The target was phage tail assembly chaperone G from Enterococcus.

Target sequence: MAIKIKFKLNGKNRTFTQQTINARKMRKLFKFYSDMSKVENGETTKSELDVLDDMLILVENFFDDQDVNFDNLLDGLEATELMPTLQDVFEQVAQLGQDEKKI

Starting antibody Fv (heavy-chain residues prefixed H:, light-chain residues L:, target residues unprefixed, each chain numbered sequentially): VH: EVQLVESGGGLVQPGGSLRLSCAASGFSSRQGAMHWVRQAPGKGLEWVASIRLFGGSTYYADSVKGRFTISADTSKNTAYLQMNSLRAEDTAVYYCARKSDELYFSLGEYLAYWGQGTLVTVSS VL: DIQMTQSPSSLSASVGDRVTITCRASQDEYGVFAWYQQKPGKAPKLLIYSVSKLQSGVPSRFSGSRSGTDFTLTISSLQPEDFATYYCQQFNRLIQVITFGQGTKVEIK

In silico complex, binder last:
């Protein structure tokens, strides 16, 4: 099952697709959620900017397409759509693991 | 002012169907999630279903999978719960709830806003 | 399955008492935690989020803490308006599941 992200690149609305997510990419998502659980539960600290940067880097790592990168994501998303867009990608990736288990 | 208002509850026979609505105001229609939480008479809180408003991902409690469908119409700031194949144990007050916009950056689902609830009674 | 085992199921206390309610999580990886208060005929009210942070408008006599998989709500000096039922909650961010404890009814002694 493929994952998708949409943002503006070179003045055009684009949809980027990643056909597969391998175990290394999935492990990065698990690590991120584990770390964030610790931050939210007061075991560690991390600034909101650092969390945002980590999310951008993680999305970049999910896609083999080099046009999906840190700077293009920041430039191509409206401020109010940035966090929902990144979170949606994470949910698509997370659901791949859960749906395969349930089948 | 932030407000959630449920509607669509009522009396229905076992095996019947009912559609609940949750009208939201004062929230961004593109951010966060809407949740349904139910409470049977004299019992505790039970999460039922969630929908992410951006992207439309849905999640269900095992007790309702295959029978209930959560959906949203972001142009109307409204979430829905379609309940099919209803059973006596589905009798409950159904609340919709969501996270505060102030906690938007948080990855948790801390339900700061709740509606008044709508009663669903399933009996013959 | 993620479970939140809340204890006690009920307790009786007097105004001014220190009250402690505990939830044990069957697993807490990827989880985040909150506490709610509910009065009869009303919707629940968020008290505590992120284990220990007070929601806006919640009195400072409420506090939350954690020891391992045990999560504790404390009311330092019970007030008349605190007689209610309390619920803990875990949200698992990875699988997007919300789990409530079964509730603790706090009654006047």
């Amino acid at each position: 099952m493929a994952i998708k992200i949409k943002f503006k690149l070179n003045g055009k609305n684009r949809t980027f697709t990643q056909q597969t997510i391998n175990a290394r990419k999935m492990r990065k998502l698990f690590k991120f959620y584990s770390d964030m659980s610790k931050v939210e539960n007061g075991e560690t600290t991390k600034s909101e900017l650092d969390v945002l940067d980590d999310m951008l880097i993680l999305v970049e790592n999910f896609f083999d397409d080099q046009d999906v990168n840190f700077d293009n994501l920041l430039d191509g998303l409206e401020a109010t759509e940035l966090m929902p867009t990144l979170q949606d990608v994470f949910e698509q990736v997370a659901q791949l693991g859960q749906d395969e288990k349930k089948i | 002012e932030v407000q959630l208002v449920e509607s669509g509850g009522g009396l229905v026979q076992p095996g019947g169907s009912l559609r609940l609505s949750c009208a939201a105001s004062g929230f961004s229609s593109r951010q966060g999630a809407m949740h349904w939480v139910r409470q049977a008479p004299g019992k505790g809180l039970e999460w039922v279903a969630s929908i992410r408003l951006f992207g439309g991902s849905t999640y269900y409690a095992d007790s309702v999978k295959g029978r209930f469908t959560i959906s949203a119409d972001t142009s109307k700031n409204t979430a829905y719960l379609q309940m099919n194949s209803l059973r006596a144990e589905d009798t409950a007050v159904y609340y919709c709830a969501r996270k505060s916009d102030e906690l938007y950056f948080s990855l948790g689902e801390y339900l700061a806003y709740w509606g008044q609830g709508t009663l669903v009674t399933v009996s013959s | 399955d993620i479970q939140m085992t809340q204890s006690p199921s009920s307790l009786s206390a007097s105004v001014g008492d220190r009250v402690t309610i505990t939830c044990r999580a069957s697993q807490d990886e990827y989880g985040v935690f909150a506490w709610y208060q509910q009065k009869p005929g009303k919707a629940p009210k968020l008290l505590i989020y992120s284990v220990s942070k007070l929601q806006s408008g919640v009195p400072s006599r409420f506090s939350g803490s954690r020891s391992g998989t045990d999560f504790t709500l404390t009311i330092s000096s019970l007030q008349p308006e605190d007689f209610a039922t309390y619920y803990c909650q875990q949200f698992n961010r990875l699988i997007q599941v919300i789990t409530f404890g079964q509730g603790t009814k706090v009654e006047i002694k």

All structures and binding outcomes here were computed predictions, not experimental measurements.

The first variant was H:F54L + H:F105L. H:Phe54 in CDR-H2 rested against Pro84, Thr85 and Asp88, and H:Phe105 in CDR-H3 against Glu48 and Met83. The variant ranked lower than the starting design, which remained the baseline. H:Leu54 lost Thr85 and H:Leu105 lost Glu48. Leucine is also hydrophobic, but probably covered less of the helical surface than a flat ring did.

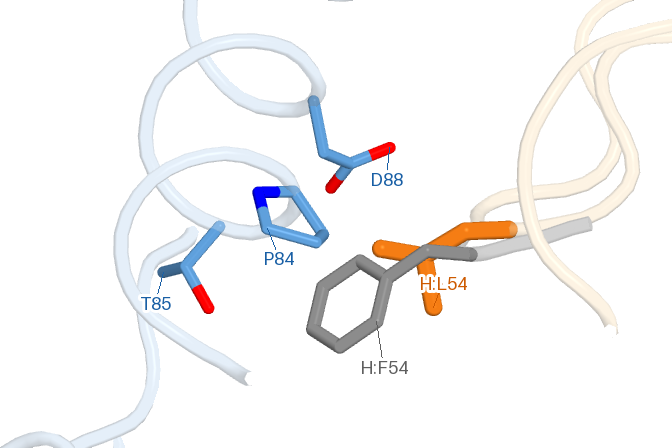
H:F54L is shown with Pro84, Thr85 and Asp88, with the old side chain gray, the new one orange and target residues blue. These views use one predicted model apiece and draw its polar contacts as dashes; the description keeps to bonds found in a majority of the models.

Next came H:G55Q + L:D28E. H:Gly55 in CDR-H2 only grazed Asp88, as L:Asp28 in CDR-L1 did Ser37. This pair ranked lower. H:Gln55 met Asp88 and hydrogen-bonded to Glu91, while L:Glu28 stayed peripheral. L:Glu29 gained a bond to Ser34, but H:Phe54 lost Thr85. Replacing a flexible glycine may have disturbed the neighboring ring, though the edits were not separated.

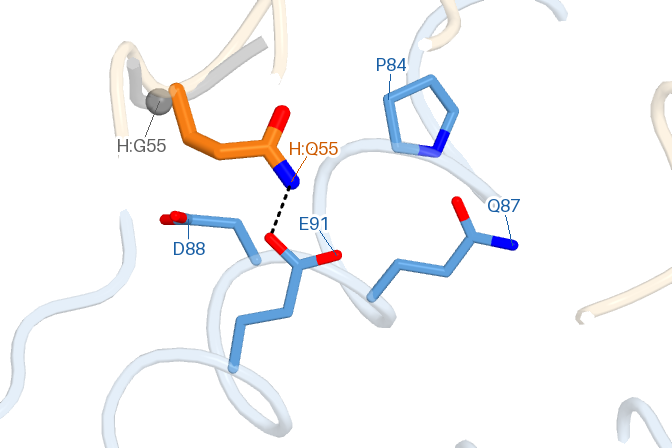
H:G55Q is shown with Pro84, Gln87, Asp88 and Glu91.

H:F105N + L:L94K changed H:Phe105, which contacted Glu48 and Met83, and L:Leu94 in CDR-L3, which lay against Phe30 and Tyr33. The baseline ranked higher than this variant. H:Asn105 kept only Met83, and L:Lys94 only Phe30. Both edits put polar groups beside largely nonpolar surfaces, so either could have contributed.

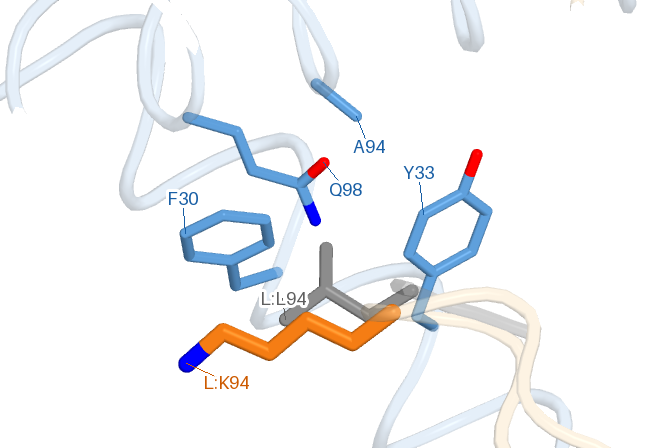
L:L94K is shown with Phe30, Tyr33, Ala94 and Gln98.

In L:F33L + L:S50T, the original L:Phe33 of CDR-L1 touched Asn41, and L:Ser50 of CDR-L2 sat against Glu40 and hydrogen-bonded to its backbone. The result ranked lower. L:Leu33 had no consistent target contact, and L:Thr50 stayed beside Glu40 without the bond. Leucine probably lacked the ring's reach, and threonine's methyl may have turned its hydroxyl away. A new bond from the L:Glu29 backbone to Ser37 apparently did not compensate.

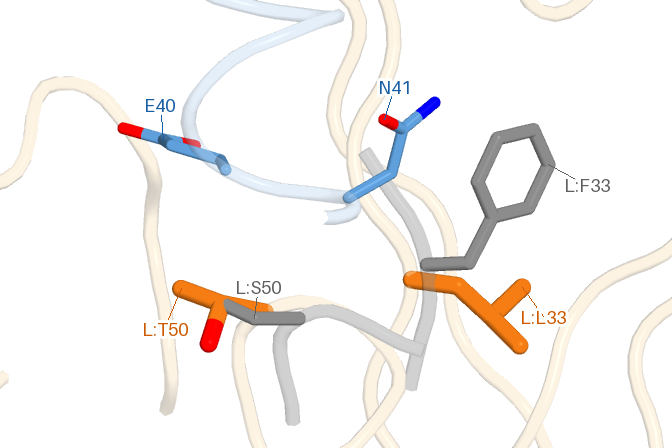
L:S50T and L:F33L are shown with Glu40 and Asn41.

H:R30S + L:F33I replaced H:Arg30 of CDR-H1, which formed a salt bridge with Glu81, and L:Phe33, the ring beside Asn41. It ranked below the baseline. Neither new residue held onto the target, although L:Arg93 gained a bond to the Tyr33 backbone. Serine lacked arginine's length and charge, and isoleucine, like leucine, seemed unable to stand in for the ring. Either loss could explain the drop.

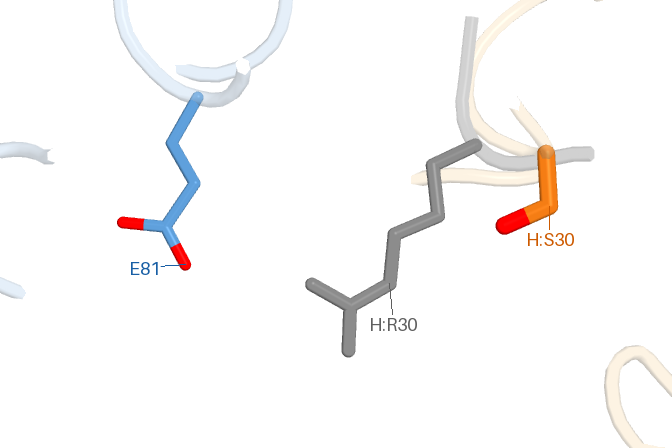
H:R30S is shown with Glu81.

L:V32T was a single edit in CDR-L1, where valine lay against Glu40. It ranked higher and became the baseline. Threonine kept that contact, the L:Phe33 backbone gained a hydrogen bond to Glu40, L:Val51 reached Glu40, and H:Leu107 reached Met55. The L:Gly31 bond to Ser37 and the L:Arg66 salt bridge with Glu43 were lost. A residue of similar shape but greater polarity plausibly suited the acidic neighbor, although the threonine itself showed no hydrogen bond to the target.

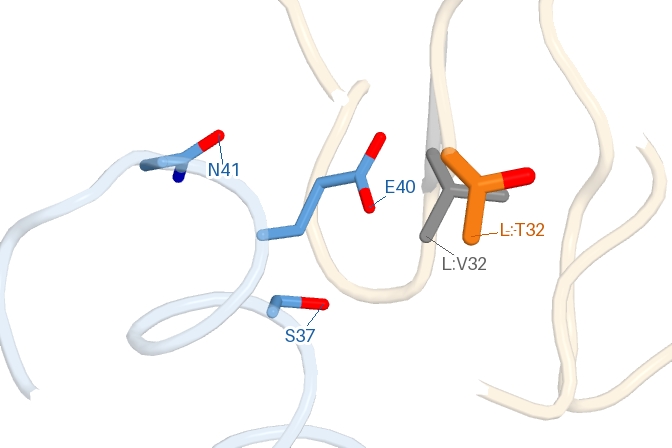
L:V32T is shown with Ser37, Glu40 and Asn41.

H:R52K + H:F54H altered two CDR-H2 residues: H:Arg52, salt-bridged to Glu91, and H:Phe54, over Pro84, Thr85 and Asp88. Together the edits ranked lower. Lysine preserved the salt bridge. Histidine kept Pro84 and Thr85 and hydrogen-bonded to Glu81, but left Asp88, while L:Thr32 lost Glu40. The smaller, more polar ring may have been a poorer cover for this patch, though this variant alone could not establish that.

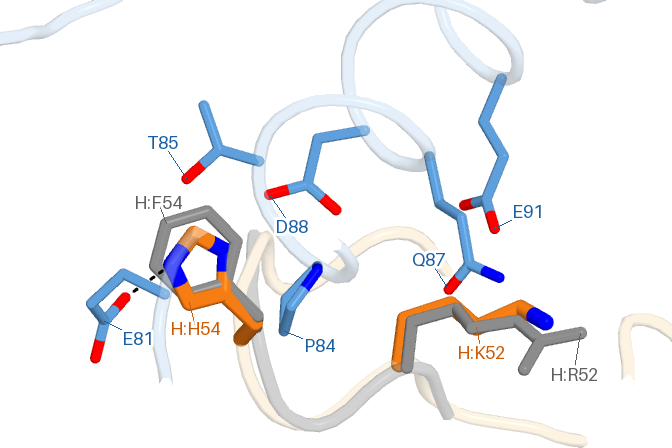
H:F54H and H:R52K are shown with Glu81, Pro84, Thr85, Gln87, Asp88 and Glu91.

H:Y59M removed a CDR-H2 tyrosine that hydrogen-bonded to Glu91 and Gln95. On its own, this edit ranked lower. Methionine merely brushed Gln95, and L:Ser50 lost its bond to Glu40, though H:Tyr104 gained one to the Met83 backbone. The polar helix face probably favored a hydroxyl held out on a rigid ring over a flexible, nonpolar chain.

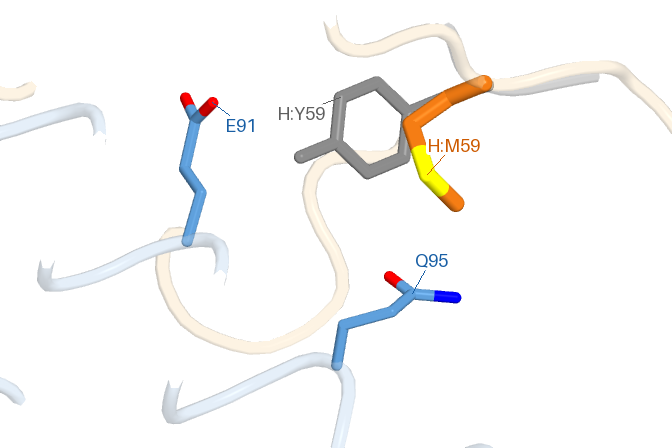
H:Y59M is shown with Glu91 and Gln95.

H:Y110D + L:L94N followed. H:Tyr110 in CDR-H3 lay against Glu40 and hydrogen-bonded to it, while L:Leu94 touched Phe30 and Tyr33. This variant ranked far lower. H:Asp110 made no lasting target contact, L:Asn94 lost Tyr33, and the bonds from L:Phe33 and L:Ser50 to Glu40 disappeared, although the H:Leu107 backbone gained one. Exchanging a hydrogen-bond donor for a negative charge near Glu40 was likely unfavorable, as was making the leucine polar. Their shares of the drop were unresolved.

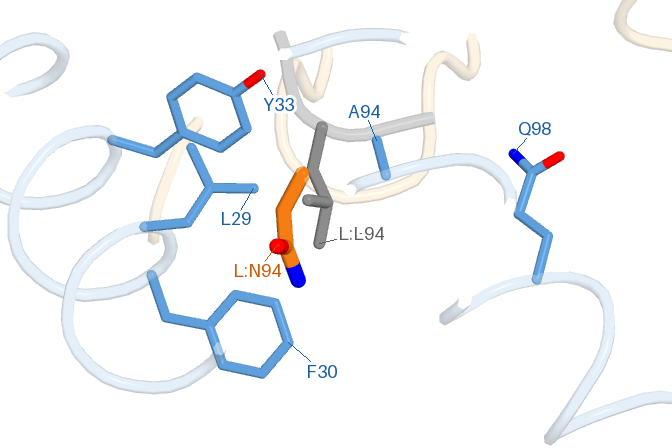
L:L94N is shown with Leu29, Phe30, Tyr33, Ala94 and Gln98.

L:Y30T + L:R93L paired CDR-L1 and CDR-L3 edits. L:Tyr30 covered Phe30, Tyr33 and Ser34, and in this baseline L:Arg93 touched Tyr33 and Met36 and formed a salt bridge with Glu40. The pair ranked higher, and both edits were carried forward. L:Thr30 gave up Ser34, and L:Leu93 kept Tyr33 and Met36 without the salt bridge. H:Ser106 and the H:Leu107 backbone now bonded to Glu40, while L:Phe33 no longer did. Leucine may have suited the aromatic and methionine surface while leaving Glu40 to CDR-H3, but neither edit was isolated.

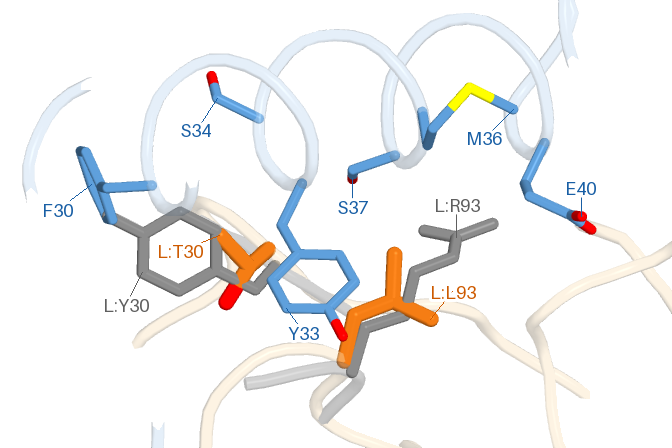
L:Y30T and L:R93L are shown with Phe30, Tyr33, Ser34, Met36, Ser37 and Glu40.

H:S57N lengthened a CDR-H2 serine that had only marginal contact with Asp88, Glu91 and Gln95. The ranking was about the same, and the edit was not kept. Asparagine reached Glu91 and hydrogen-bonded to both it and Asp88. These bonds may only have replaced bonds to water, giving little predicted gain in binding.

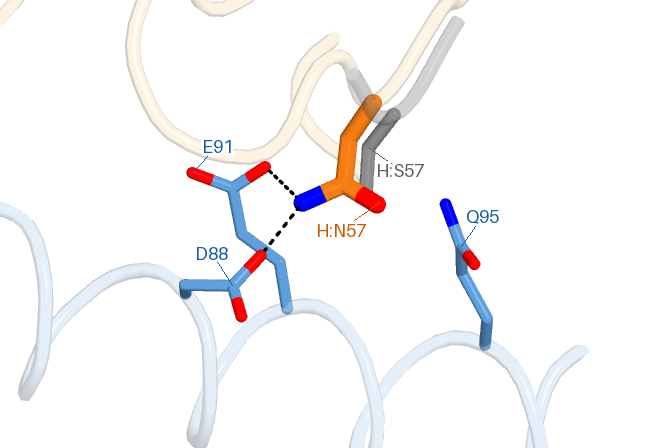
H:S57N is shown with Asp88, Glu91 and Gln95.

In H:Q31Y + H:Y104F, the CDR-H1 glutamine had touched Pro84, and the CDR-H3 tyrosine had contacted Met83 and Pro84 and bonded to the Met83 backbone. The variant ranked about level with the baseline, which was retained. H:Tyr31 still touched Pro84, while H:Phe104 kept only its nonpolar contact with Met83. The hydroxyl seemed dispensable, unless the two edits offset each other.

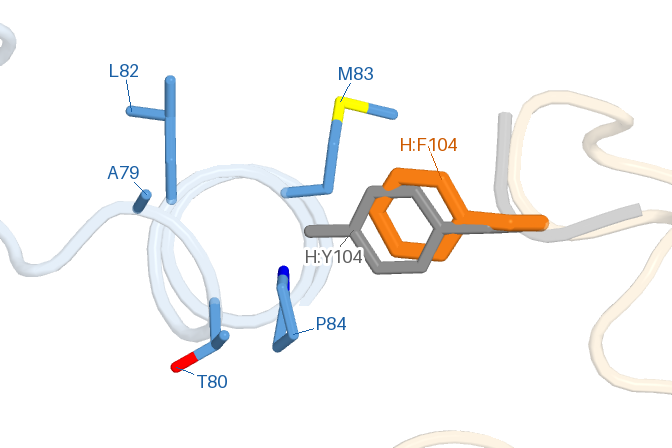
H:Y104F is shown with Ala79, Thr80, Leu82, Met83 and Pro84.

H:R52K was then tried alone, replacing the arginine that lay against Glu91 and formed a salt bridge with it. The ranking hardly moved, so arginine stayed. Lysine made the same contacts, though H:Tyr59 lost its bond to Glu91. Either positive side chain appeared adequate. That pointed to H:F54H as the likelier cause of the earlier pair's drop, although the baseline had since changed.

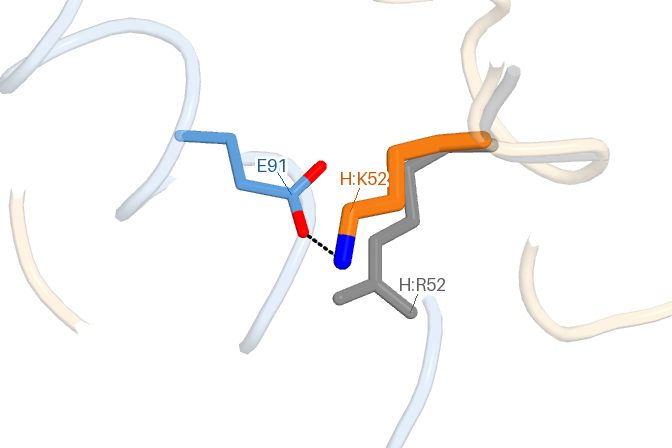
H:R52K is shown with Glu91.

L:G31Y added a large side chain in CDR-L1, where the glycine backbone hydrogen-bonded to Ser37. It ranked lower. The backbone bonded to Asn41 instead, and L:Glu29 traded its bond to Ser34 for a backbone bond to Ser37. The ring gained no packing of its own, and probably shifted a loop that glycine had allowed to sit close to the helix.

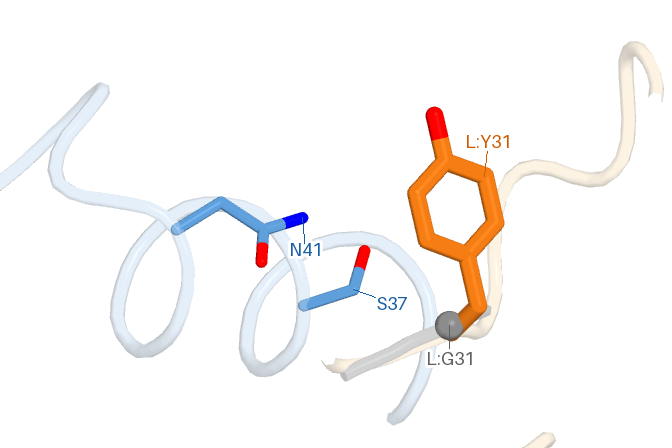
L:G31Y is shown with Ser37 and Asn41.

L:L93P replaced the CDR-L3 leucine lying against Tyr33 and Met36. Proline ranked lower than leucine. It kept Tyr33 but lost Met36, and in the heavy chain H:Tyr104 lost its packing with Met83 and H:Phe105 with Glu48. Proline's short reach and constrained backbone may have shifted how the whole Fv sat on the target.

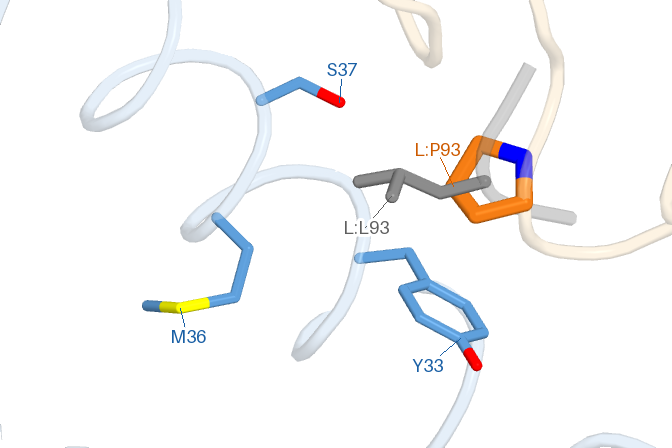
L:L93P is shown with Tyr33, Met36 and Ser37.

L:V51K introduced a charge in CDR-L2, where valine touched Asn41. There was no clear change in rank, and the baseline stood. Lysine also touched Asn41 and found no salt bridge. Its charged tip probably stayed in solvent despite the acidic residues nearby.

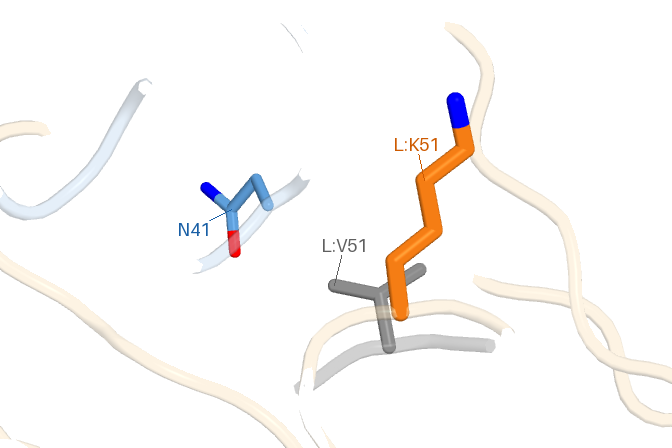
L:V51K is shown with Asn41.

L:T30Y + L:N92D restored the CDR-L1 tyrosine and changed a CDR-L3 asparagine. L:Thr30 had touched Phe30 and Tyr33, whereas L:Asn92 had no regular target contact. The variant ranked higher and became the baseline. L:Tyr30 regained Ser34 while keeping both aromatic neighbors, and L:Asp92 remained out of contact. Broader coverage by the ring was a plausible reason, and would imply that L:R93L had driven the earlier gain. Neither edit was isolated, however, and the contacts did not explain any effect of L:N92D.

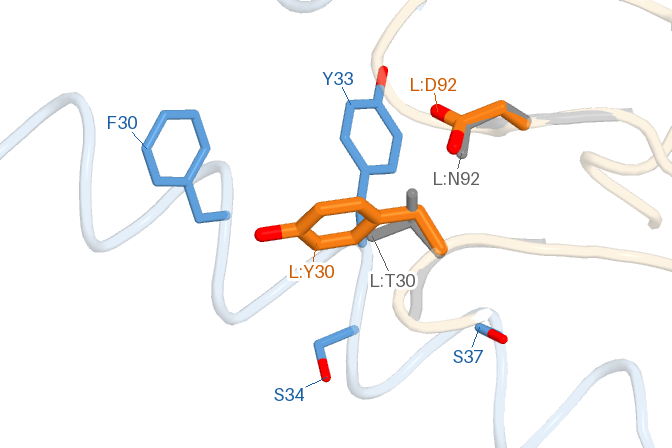
L:T30Y and L:N92D are shown with Phe30, Tyr33, Ser34 and Ser37.

That variant was the best overall. It differed from the start by L:V32T + L:N92D + L:R93L, ranked far higher, and had a confidently predicted interface.

Final sequence: VH: EVQLVESGGGLVQPGGSLRLSCAASGFSSRQGAMHWVRQAPGKGLEWVASIRLFGGSTYYADSVKGRFTISADTSKNTAYLQMNSLRAEDTAVYYCARKSDELYFSLGEYLAYWGQGTLVTVSS VL: DIQMTQSPSSLSASVGDRVTITCRASQDEYGTFAWYQQKPGKAPKLLIYSVSKLQSGVPSRFSGSRSGTDFTLTISSLQPEDFATYYCQQFDLLIQVITFGQGTKVEIK

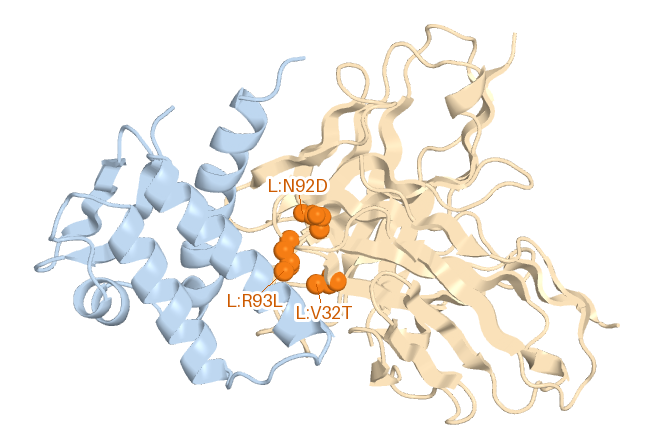
The whole final complex is shown with the target pale blue, the binder pale orange and the side chains that differ from the start as orange spheres.

The predictions favored a binder that covered the target's nonpolar helical patches with rings and leucines. Phe30, Tyr33 and Met36 were served by L:Tyr30, L:Leu93 and L:Leu94, with H:Leu107 against Phe32 and Met36. Met83, Pro84 and Thr85 were covered by H:Phe54, H:Phe105 and a ring at H:104, where tyrosine or phenylalanine seemed acceptable.

The acidic sites favored well-placed polar partners. Glu40 took hydrogen bonds from H:Ser106, H:Tyr110, L:Ser50 and the H:Leu107 backbone, with the small, polar L:Thr32 alongside. Glu91 was best matched by tyrosine at H:59 and a positive charge at H:52, either arginine or lysine. Along Ser37 and Asn41, the predictions favored glycine at L:31 and phenylalanine at L:33.

The single edits they disfavored were tyrosine at L:31, proline at L:93 and methionine at H:59. Paired edits also argued, less directly, against smaller replacements for the contacting phenylalanines, polar residues at L:94 and a negative charge at H:110 near Glu40. Extra hydrogen bonds or charges alone did not reliably improve predicted binding, and the favored designs preserved the nonpolar cover and the polar network around Glu40 together.